Engineer: The target is a thioredoxin-like fold domain-containing protein from Gammaproteobacteria: MSDLIEIYSASHCPHCSAATERIRDWLADVDFELQRHNVLDDIDRAVVLGIRQTPALVINGRLVHQGPITEKHLQRLLTQQPWRD

The starting nanobody is: QVQLVESVGGLVQPGDSLRLSCAASGPNFRSLIMAWFRQVPGKEREFVSHILGSRFTGYADSVEGRFTISRDSAKRTVYLQMNTLAPEDTAAYYCAAIRPLTSPYLTEEDVLSWGQGTLVTVSS

Folding the sequences together gives this model.
Amino acid sequence: MSDLIEIYSASHCPHCSAATERIRDWLADVDFELQRHNVLDDIDRAVVLGIRQTPALVINGRLVHQGPITEKHLQRLLTQQPWRD
Amino acid sequence: QVQLVESVGGLVQPGDSLRLSCAASGPNFRSLIMAWFRQVPGKEREFVSHILGSRFTGYADSVEGRFTISRDSAKRTVYLQMNTLAPEDTAAYYCAAIRPLTSPYLTEEDVLSWGQGTLVTVSS
Repeated sequence: MSDLIEIYSASHCPHCSAATERIRDWLADVDFELQRHNVLDDIDRAVVLGIRQTPALVINGRLVHQGPITEKHLQRLLTQQPWRD
Repeated sequence: QVQLVESVGGLVQPGDSLRLSCAASGPNFRSLIMAWFRQVPGKEREFVSHILGSRFTGYADSVEGRFTISRDSAKRTVYLQMNTLAPEDTAAYYCAAIRPLTSPYLTEEDVLSWGQGTLVTVSS
């Protein structure tokens, strides 16, 4: 199965779609599954994950980043997986 | 299971260049971190370089600027171009496949599969 990258957004997150599109582009030749979720569709899960701001990035069920993300930051998450921003 | 086969290494002089290749077979090549490690006899194996996809690359400080990692997905092959070789680069070089997203640093504990290793000797 492919690794799963989930992007959590809120209803009023104008930059979340752009973040999703950038991540898809950066990962164009990597076979990861990418999904977008709205925090309001499952608030209990967002709380369990510790999401406090959006966009939030969850990789294989674990919150790895919240807030704006850059290509260099994503590289670190995918290859060195820093725990905190 | 991914299987990895490195090219033949070599004996070279200081300042020379050498390119290693690593052919991969098996599933999931496009979703794995491909990496090079090296080991000097009597020391622990150390990280050299990694690549994920075509653009996410990283290097150990000791080789940055001299070594370049690249890949050819159609040929399922990873390359390590080693320029400006010095005697301290003498080591057995290993190709490795690593599942991404498993630890904060690339270590040999994260490796799914190793190549057989190939010796590079830079004369002193």

How does it sit?

Analyst: Numbering runs sequentially along each chain, not by an antibody scheme. In CDR2, F56 lies against target W26, L27, L74, Q75 and L78, residues from two helices. In CDR1, R30 forms a salt bridge with target D31, while CDR3 touches target D3, F32, I59, L78 and T79. All structures and outcomes here are computed, with no experimental confirmation.

Engineer: The first round is R55H+P100R. In CDR2, R55 rests on target W26 and pairs with E71; in CDR3, P100 touches target F32. Which direction does predicted binding move?

Analyst: Upward, so this becomes the incumbent, the best design so far. The pose shifts. H55 keeps target W26 but loses the salt bridge. R100 hydrogen-bonds to the backbone of target Q80 and Q81, lies against Q81 and R84, and forms a salt bridge with D85. Binder H50 also gains a hydrogen bond to target Q75. Arginine's reach and charge plausibly suit that acid-tipped tail, though the mutations share the credit.

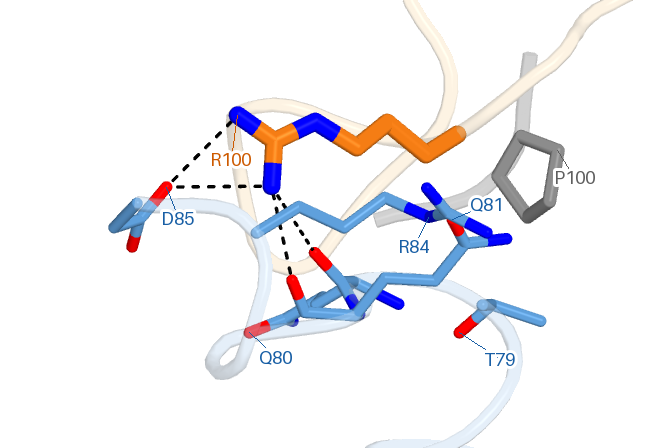
P100R near target Q80, Q81 and D85, with the old binder overlaid on the new pose, the old side chain gray, the new orange and target residues blue. Here and below, any dashes link polar atoms that lie close in one sampled model; some don't hold up in repeat predictions, and the text doesn't count them.

Engineer: R100G removes the side chain that reaches target Q80, Q81 and D85. Does predicted binding get worse or better?

Analyst: Much worse, most likely. No reliable pose emerges. Glycine supplies neither charge nor side-chain hydrogen bonds, suggesting that the arginine anchors CDR3.

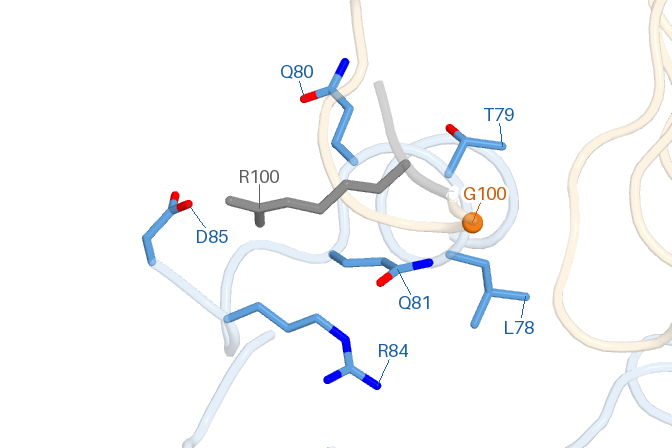
R100G overlaid on the incumbent's pose, near target Q80, Q81 and D85.

Engineer: R100S+L101P replaces that arginine and its neighbor, which touches target T79 and shares a backbone hydrogen bond with it. Can this be regarded as beneficial?

Analyst: No, it is predicted to be highly detrimental, and the placement is uncertain. Serine is probably too short to reach target D85, and proline has no backbone NH to donate. Either could matter.

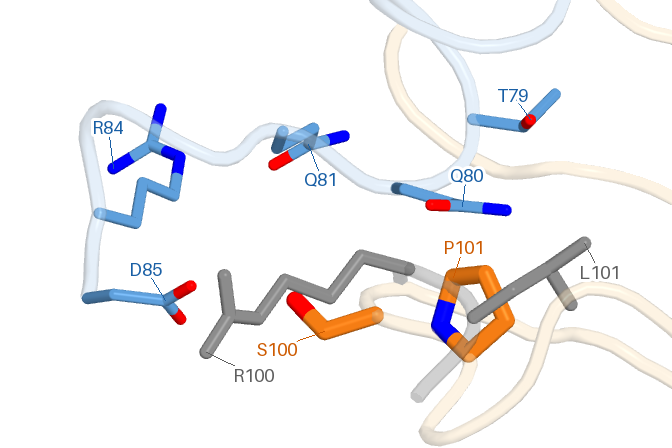
R100S+L101P overlaid on the incumbent's pose, near target T79, Q81 and D85.

Engineer: S54 in CDR2 rests against target D29. How's predicted binding affected by S54L?

Analyst: Very positively, making this the incumbent. L54 lies against target A28 and D29 and forms a backbone-to-backbone hydrogen bond with A28. Binder R71, in the framework, gains a salt bridge to D29. Leucine probably covers more of this target loop and helps the backbones settle together.

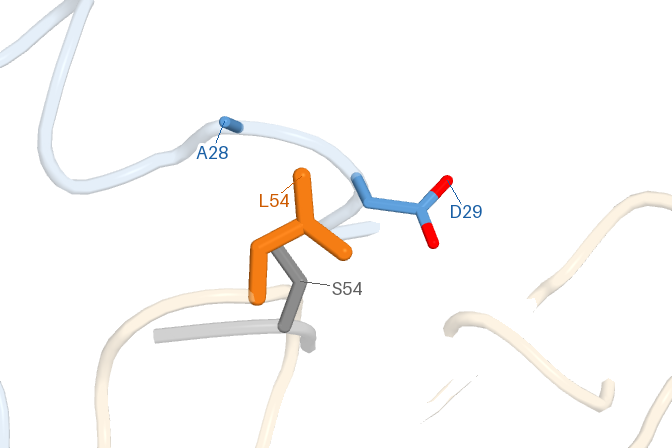
S54L beside target A28 and D29.

Engineer: F56 now nestles among target W26, L27, V30, E71, L74, Q75 and L78. Is predicted binding enhanced by F56D?

Analyst: No, sharply diminished, with no dependable pose. Aspartate would bring a small, charged group into a largely hydrophobic pocket beside the target's acidic E71, which is probably costly.

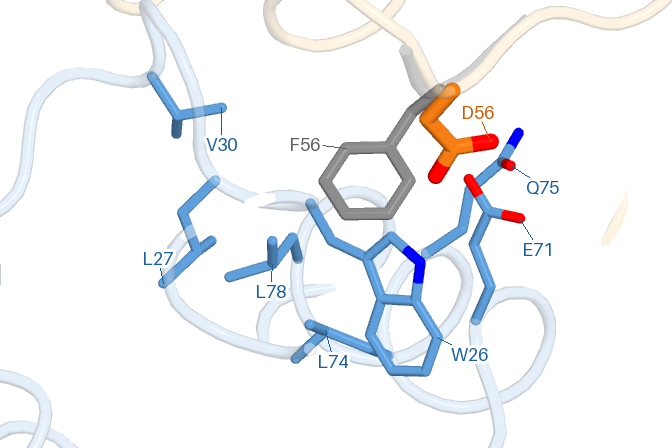
F56D overlaid on the incumbent's pose, among target W26, L27, E71, L74 and L78.

Engineer: L52 in CDR2 touches target L78, and L101 holds target T79 through packing and a backbone bond. Which way does predicted binding go with L52M+L101S?

Analyst: Steeply downward, and the complex cannot be placed with confidence. Flexible methionine may fit less snugly, and serine offers less nonpolar surface, but their effects are not separated.

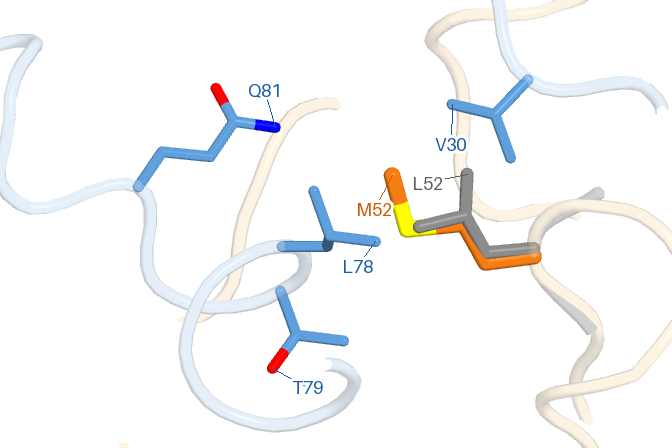
L52M near target V30, L78, T79 and Q81.

Engineer: R100G+L106V pairs loss of the arginine at target Q80, Q81 and D85 with a mutation at a CDR3 leucine that makes no consistent contact. Worse or better?

Analyst: Far worse, the prediction says. G100 only grazes target T79 and Q81, V106 makes no lasting contact, and binder H50 loses its bond to target Q75. The missing arginine is the likely cause, since R100G also does badly alone.

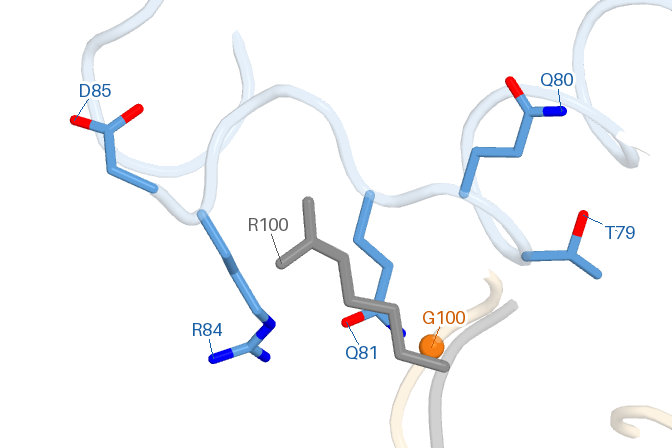
R100G near target T79, Q81 and D85.

Engineer: S31 in CDR1 brushes target D31, and S103 in CDR3 brushes target Q80. Does S31F+S103T count as beneficial?

Analyst: No, it is strongly detrimental to modelled binding. Both replacements still only skim the same partners. Binder R30 loses contact with target D31, while R100 gains contact with target R84. Those small changes do not explain so large a drop.

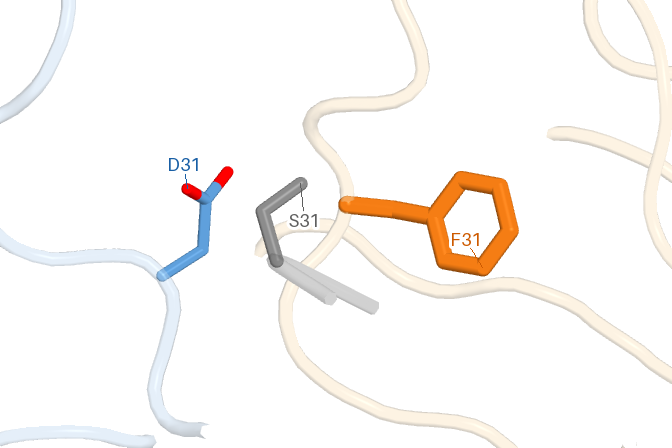
S31F beside target D31.

Engineer: F56W puts a larger ring where phenylalanine fills the pocket around target W26, L27, V30 and L78. How's predicted binding affected?

Analyst: Very negatively. W56 adds a hydrogen bond to target E71 but no longer touches L27 or V30. Binder R71 gains a bond to the target's D29 backbone, but H50 loses its bond to target Q75, and L101 its packing against T79. The pocket seems to select for shape as well as hydrophobicity, with tryptophan too bulky to seat fully.

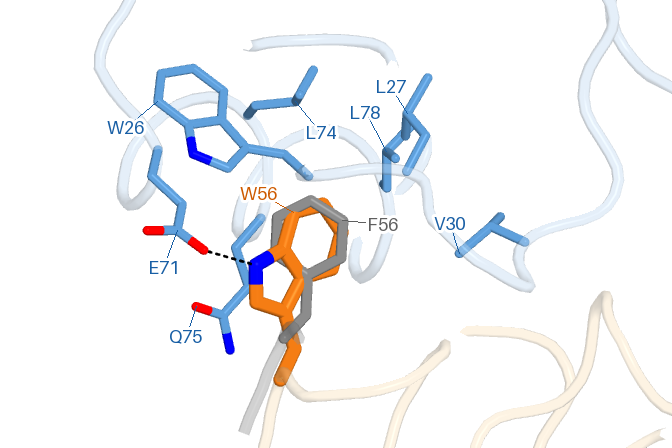
F56W among target W26, L27, V30, E71 and L78.

Engineer: G53 in CDR2 lightly touches target A28, D29 and V30. Does G53F enhance predicted binding?

Analyst: No, it greatly diminishes it, and no convincing pose remains. There may be no room for a side chain so near the target loop, or CDR2 may need backbone angles that glycine adopts easily.

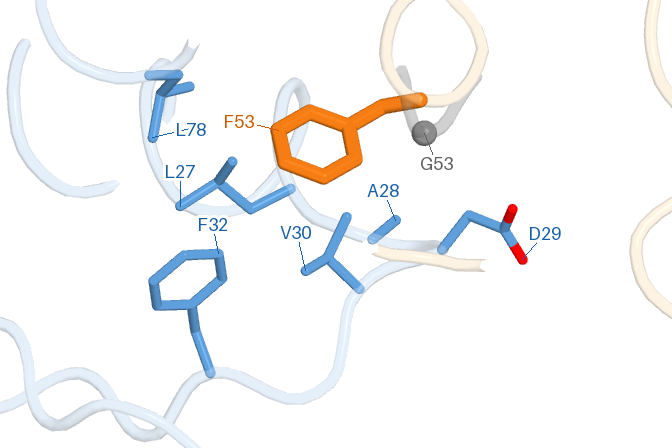
G53F near target A28, D29 and V30.

Engineer: S31 grazes target D31, and the backbone of R99 in CDR3 hydrogen-bonds to target Q81. Where does S31D+R99N move predicted binding?

Analyst: Far downward, with the arrangement left uncertain. The pair adds an acid near the target's D31 and removes a positive charge. Both could be unfavorable against this acidic surface, though neither is isolated.

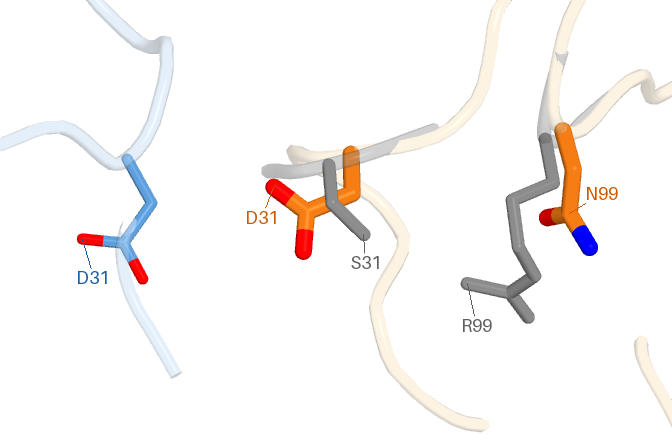
S31D+R99N, with target D31 drawn.

Engineer: S31E+G53N changes two residues in light contact, the serine with target D31 and the glycine with target A28, D29 and V30. Does binding get worse or better?

Analyst: Much worse, by the prediction, and there is no trustworthy pose. Glutamate may be repelled by the target's aspartates, and asparagine may crowd the glycine's place. The damage could come from either.

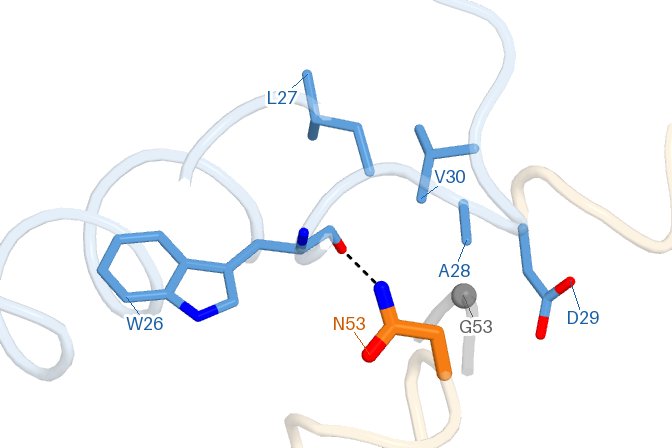
G53N near target A28, D29 and V30.

Engineer: L54 covers target A28 and D29 and bonds to the A28 backbone, while S103 skims target Q80. Can L54S+S103E be considered beneficial?

Analyst: No, it is predicted to be detrimental. S54 keeps the backbone bond but loses the packing, and E103 hardly touches target Q80. Binder R71 loses its salt bridge to target D29, and R100 its bond to target Q81. This fits leucine's packing being useful in itself, although the glutamate may contribute.

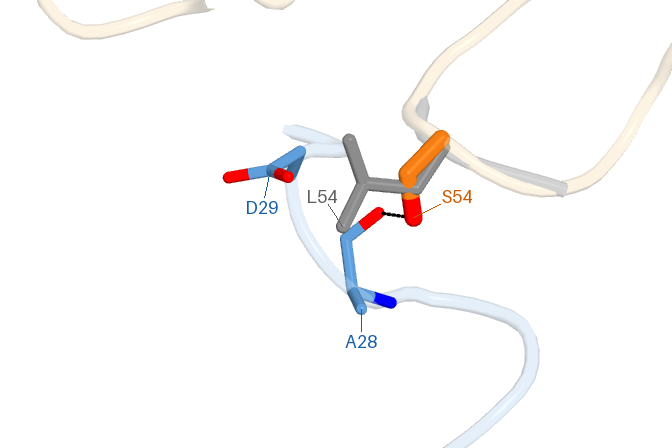
L54S beside target A28 and D29.

Engineer: G53 sits at the edge of target A28, D29 and V30, and P104 in CDR3 just brushes target Q80. What does G53L+P104K do to predicted binding?

Analyst: It affects it very negatively, leaving no credible pose. Leucine may disturb CDR2 much as phenylalanine seems to, and removing proline could also loosen CDR3.

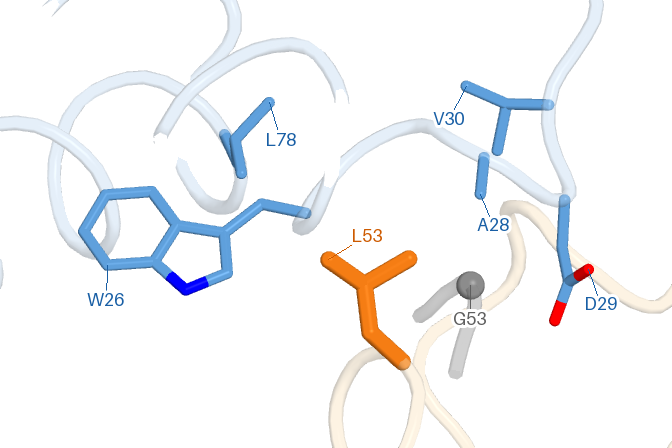
G53L near target A28, D29 and V30.

Engineer: R99H+R100Q replaces the arginine whose backbone bonds to target Q81 and the one that reaches target Q80, Q81 and D85. Is predicted binding enhanced?

Analyst: No, heavily diminished, without a well-defined pose. Glutamine can donate hydrogen bonds but cannot form the salt bridge, and histidine is mostly neutral. Lost positive charge is a plausible cause.

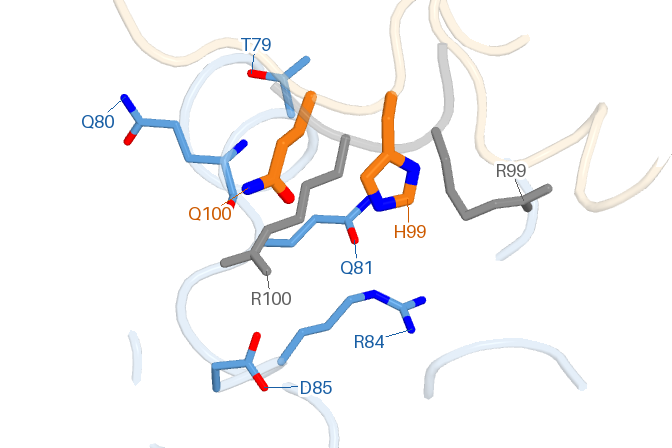
R99H+R100Q near target Q80, Q81 and D85.

Engineer: R100A leaves a methyl group where arginine meets target Q80, Q81 and D85. Which direction does predicted binding take?

Analyst: Sharply downward, and the placement is again unreliable. Alanine is less flexible than glycine yet also does badly, which points to the missing arginine contacts rather than just a looser backbone.

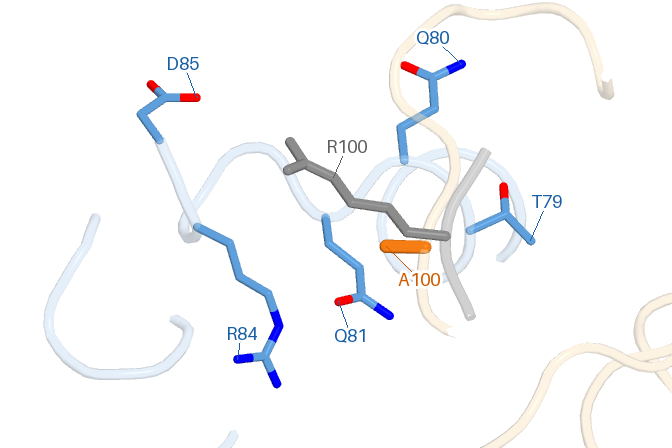
R100A near target Q80, Q81 and D85.

Engineer: In CDR2, H50 hydrogen-bonds to target Q75, while G58 has no regular partner. Does H50Y+G58N make predicted binding worse or better?

Analyst: Better, most likely, and it becomes the incumbent. Y50 keeps a hydrogen bond to target Q75 and adds packing against T79, while N58 just grazes Q75. Tyrosine's ring and hydroxyl may serve both helix residues at once, but neither mutation is tested alone.

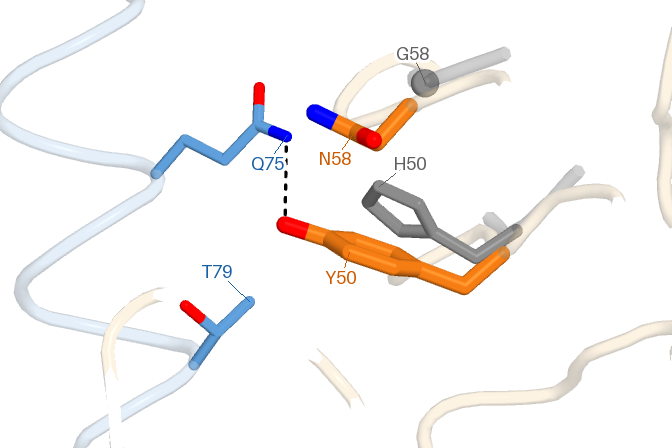
H50Y+G58N beside target Q75 and T79.

Engineer: R100 bonds to the backbone of target Q80 and Q81 and pairs with D85, while L101 holds target T79. Is R100K+L101V beneficial?

Analyst: No, it is detrimental to expected binding. K100 keeps the salt bridge and the packing against target Q81 but loses both hydrogen bonds to the backbone. V101 retains both interactions with target T79. Charge alone therefore seems insufficient, since arginine's branched tip can serve several partners, though the smaller valine may also cost something.

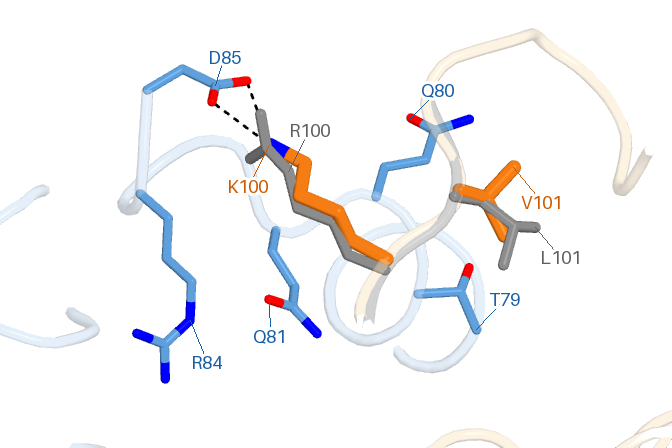
R100K+L101V near target T79, Q80, Q81 and D85.

Engineer: Which design is best overall?

Analyst: The one carrying H50Y+S54L+R55H+G58N+P100R. It has a confidently modelled interface and is predicted to bind far better than the start.

Its sequence is: QVQLVESVGGLVQPGDSLRLSCAASGPNFRSLIMAWFRQVPGKEREFVSYILGLHFTNYADSVEGRFTISRDSAKRTVYLQMNTLAPEDTAAYYCAAIRRLTSPYLTEEDVLSWGQGTLVTVSS

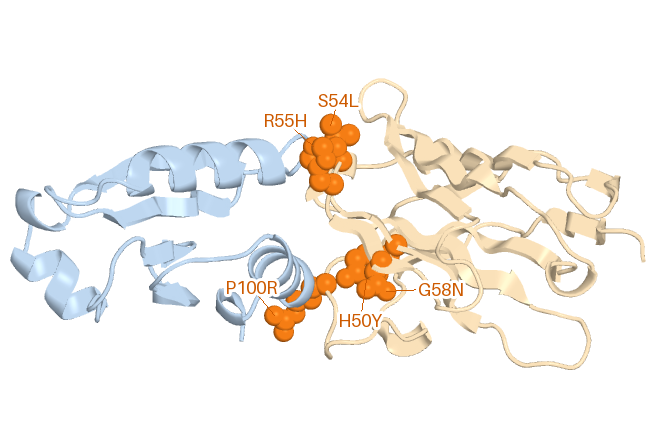
The whole final complex, with the target pale blue, the binder pale orange and the side chains that differ from the start as orange spheres.

Engineer: What does this target want from a binder?

Analyst: The predictions favor phenylalanine at binder position 56, filling the hydrophobic pocket between the target's helices, and arginine at 100, engaging target D85 and the Q80 and Q81 backbone. They also favor leucine at 54 against target A28 and D29, with glycine kept at 53.

Supporting contacts come from binder Y50 at target Q75 and T79, L52 at L78, H55 at W26, and I33 and L101 at T79. The backbones of binder T57, R99 and L101 bond to target Q75, Q81 and T79 respectively, and binder R30 and S73 engage target D29.

The predictions disfavor an acid or a larger ring at binder position 56, a bulky side chain at 53, and small or neutral replacements at 100, where even lysine appears incomplete. Acids at binder position 31 also look unpromising, although that evidence comes only from paired mutations.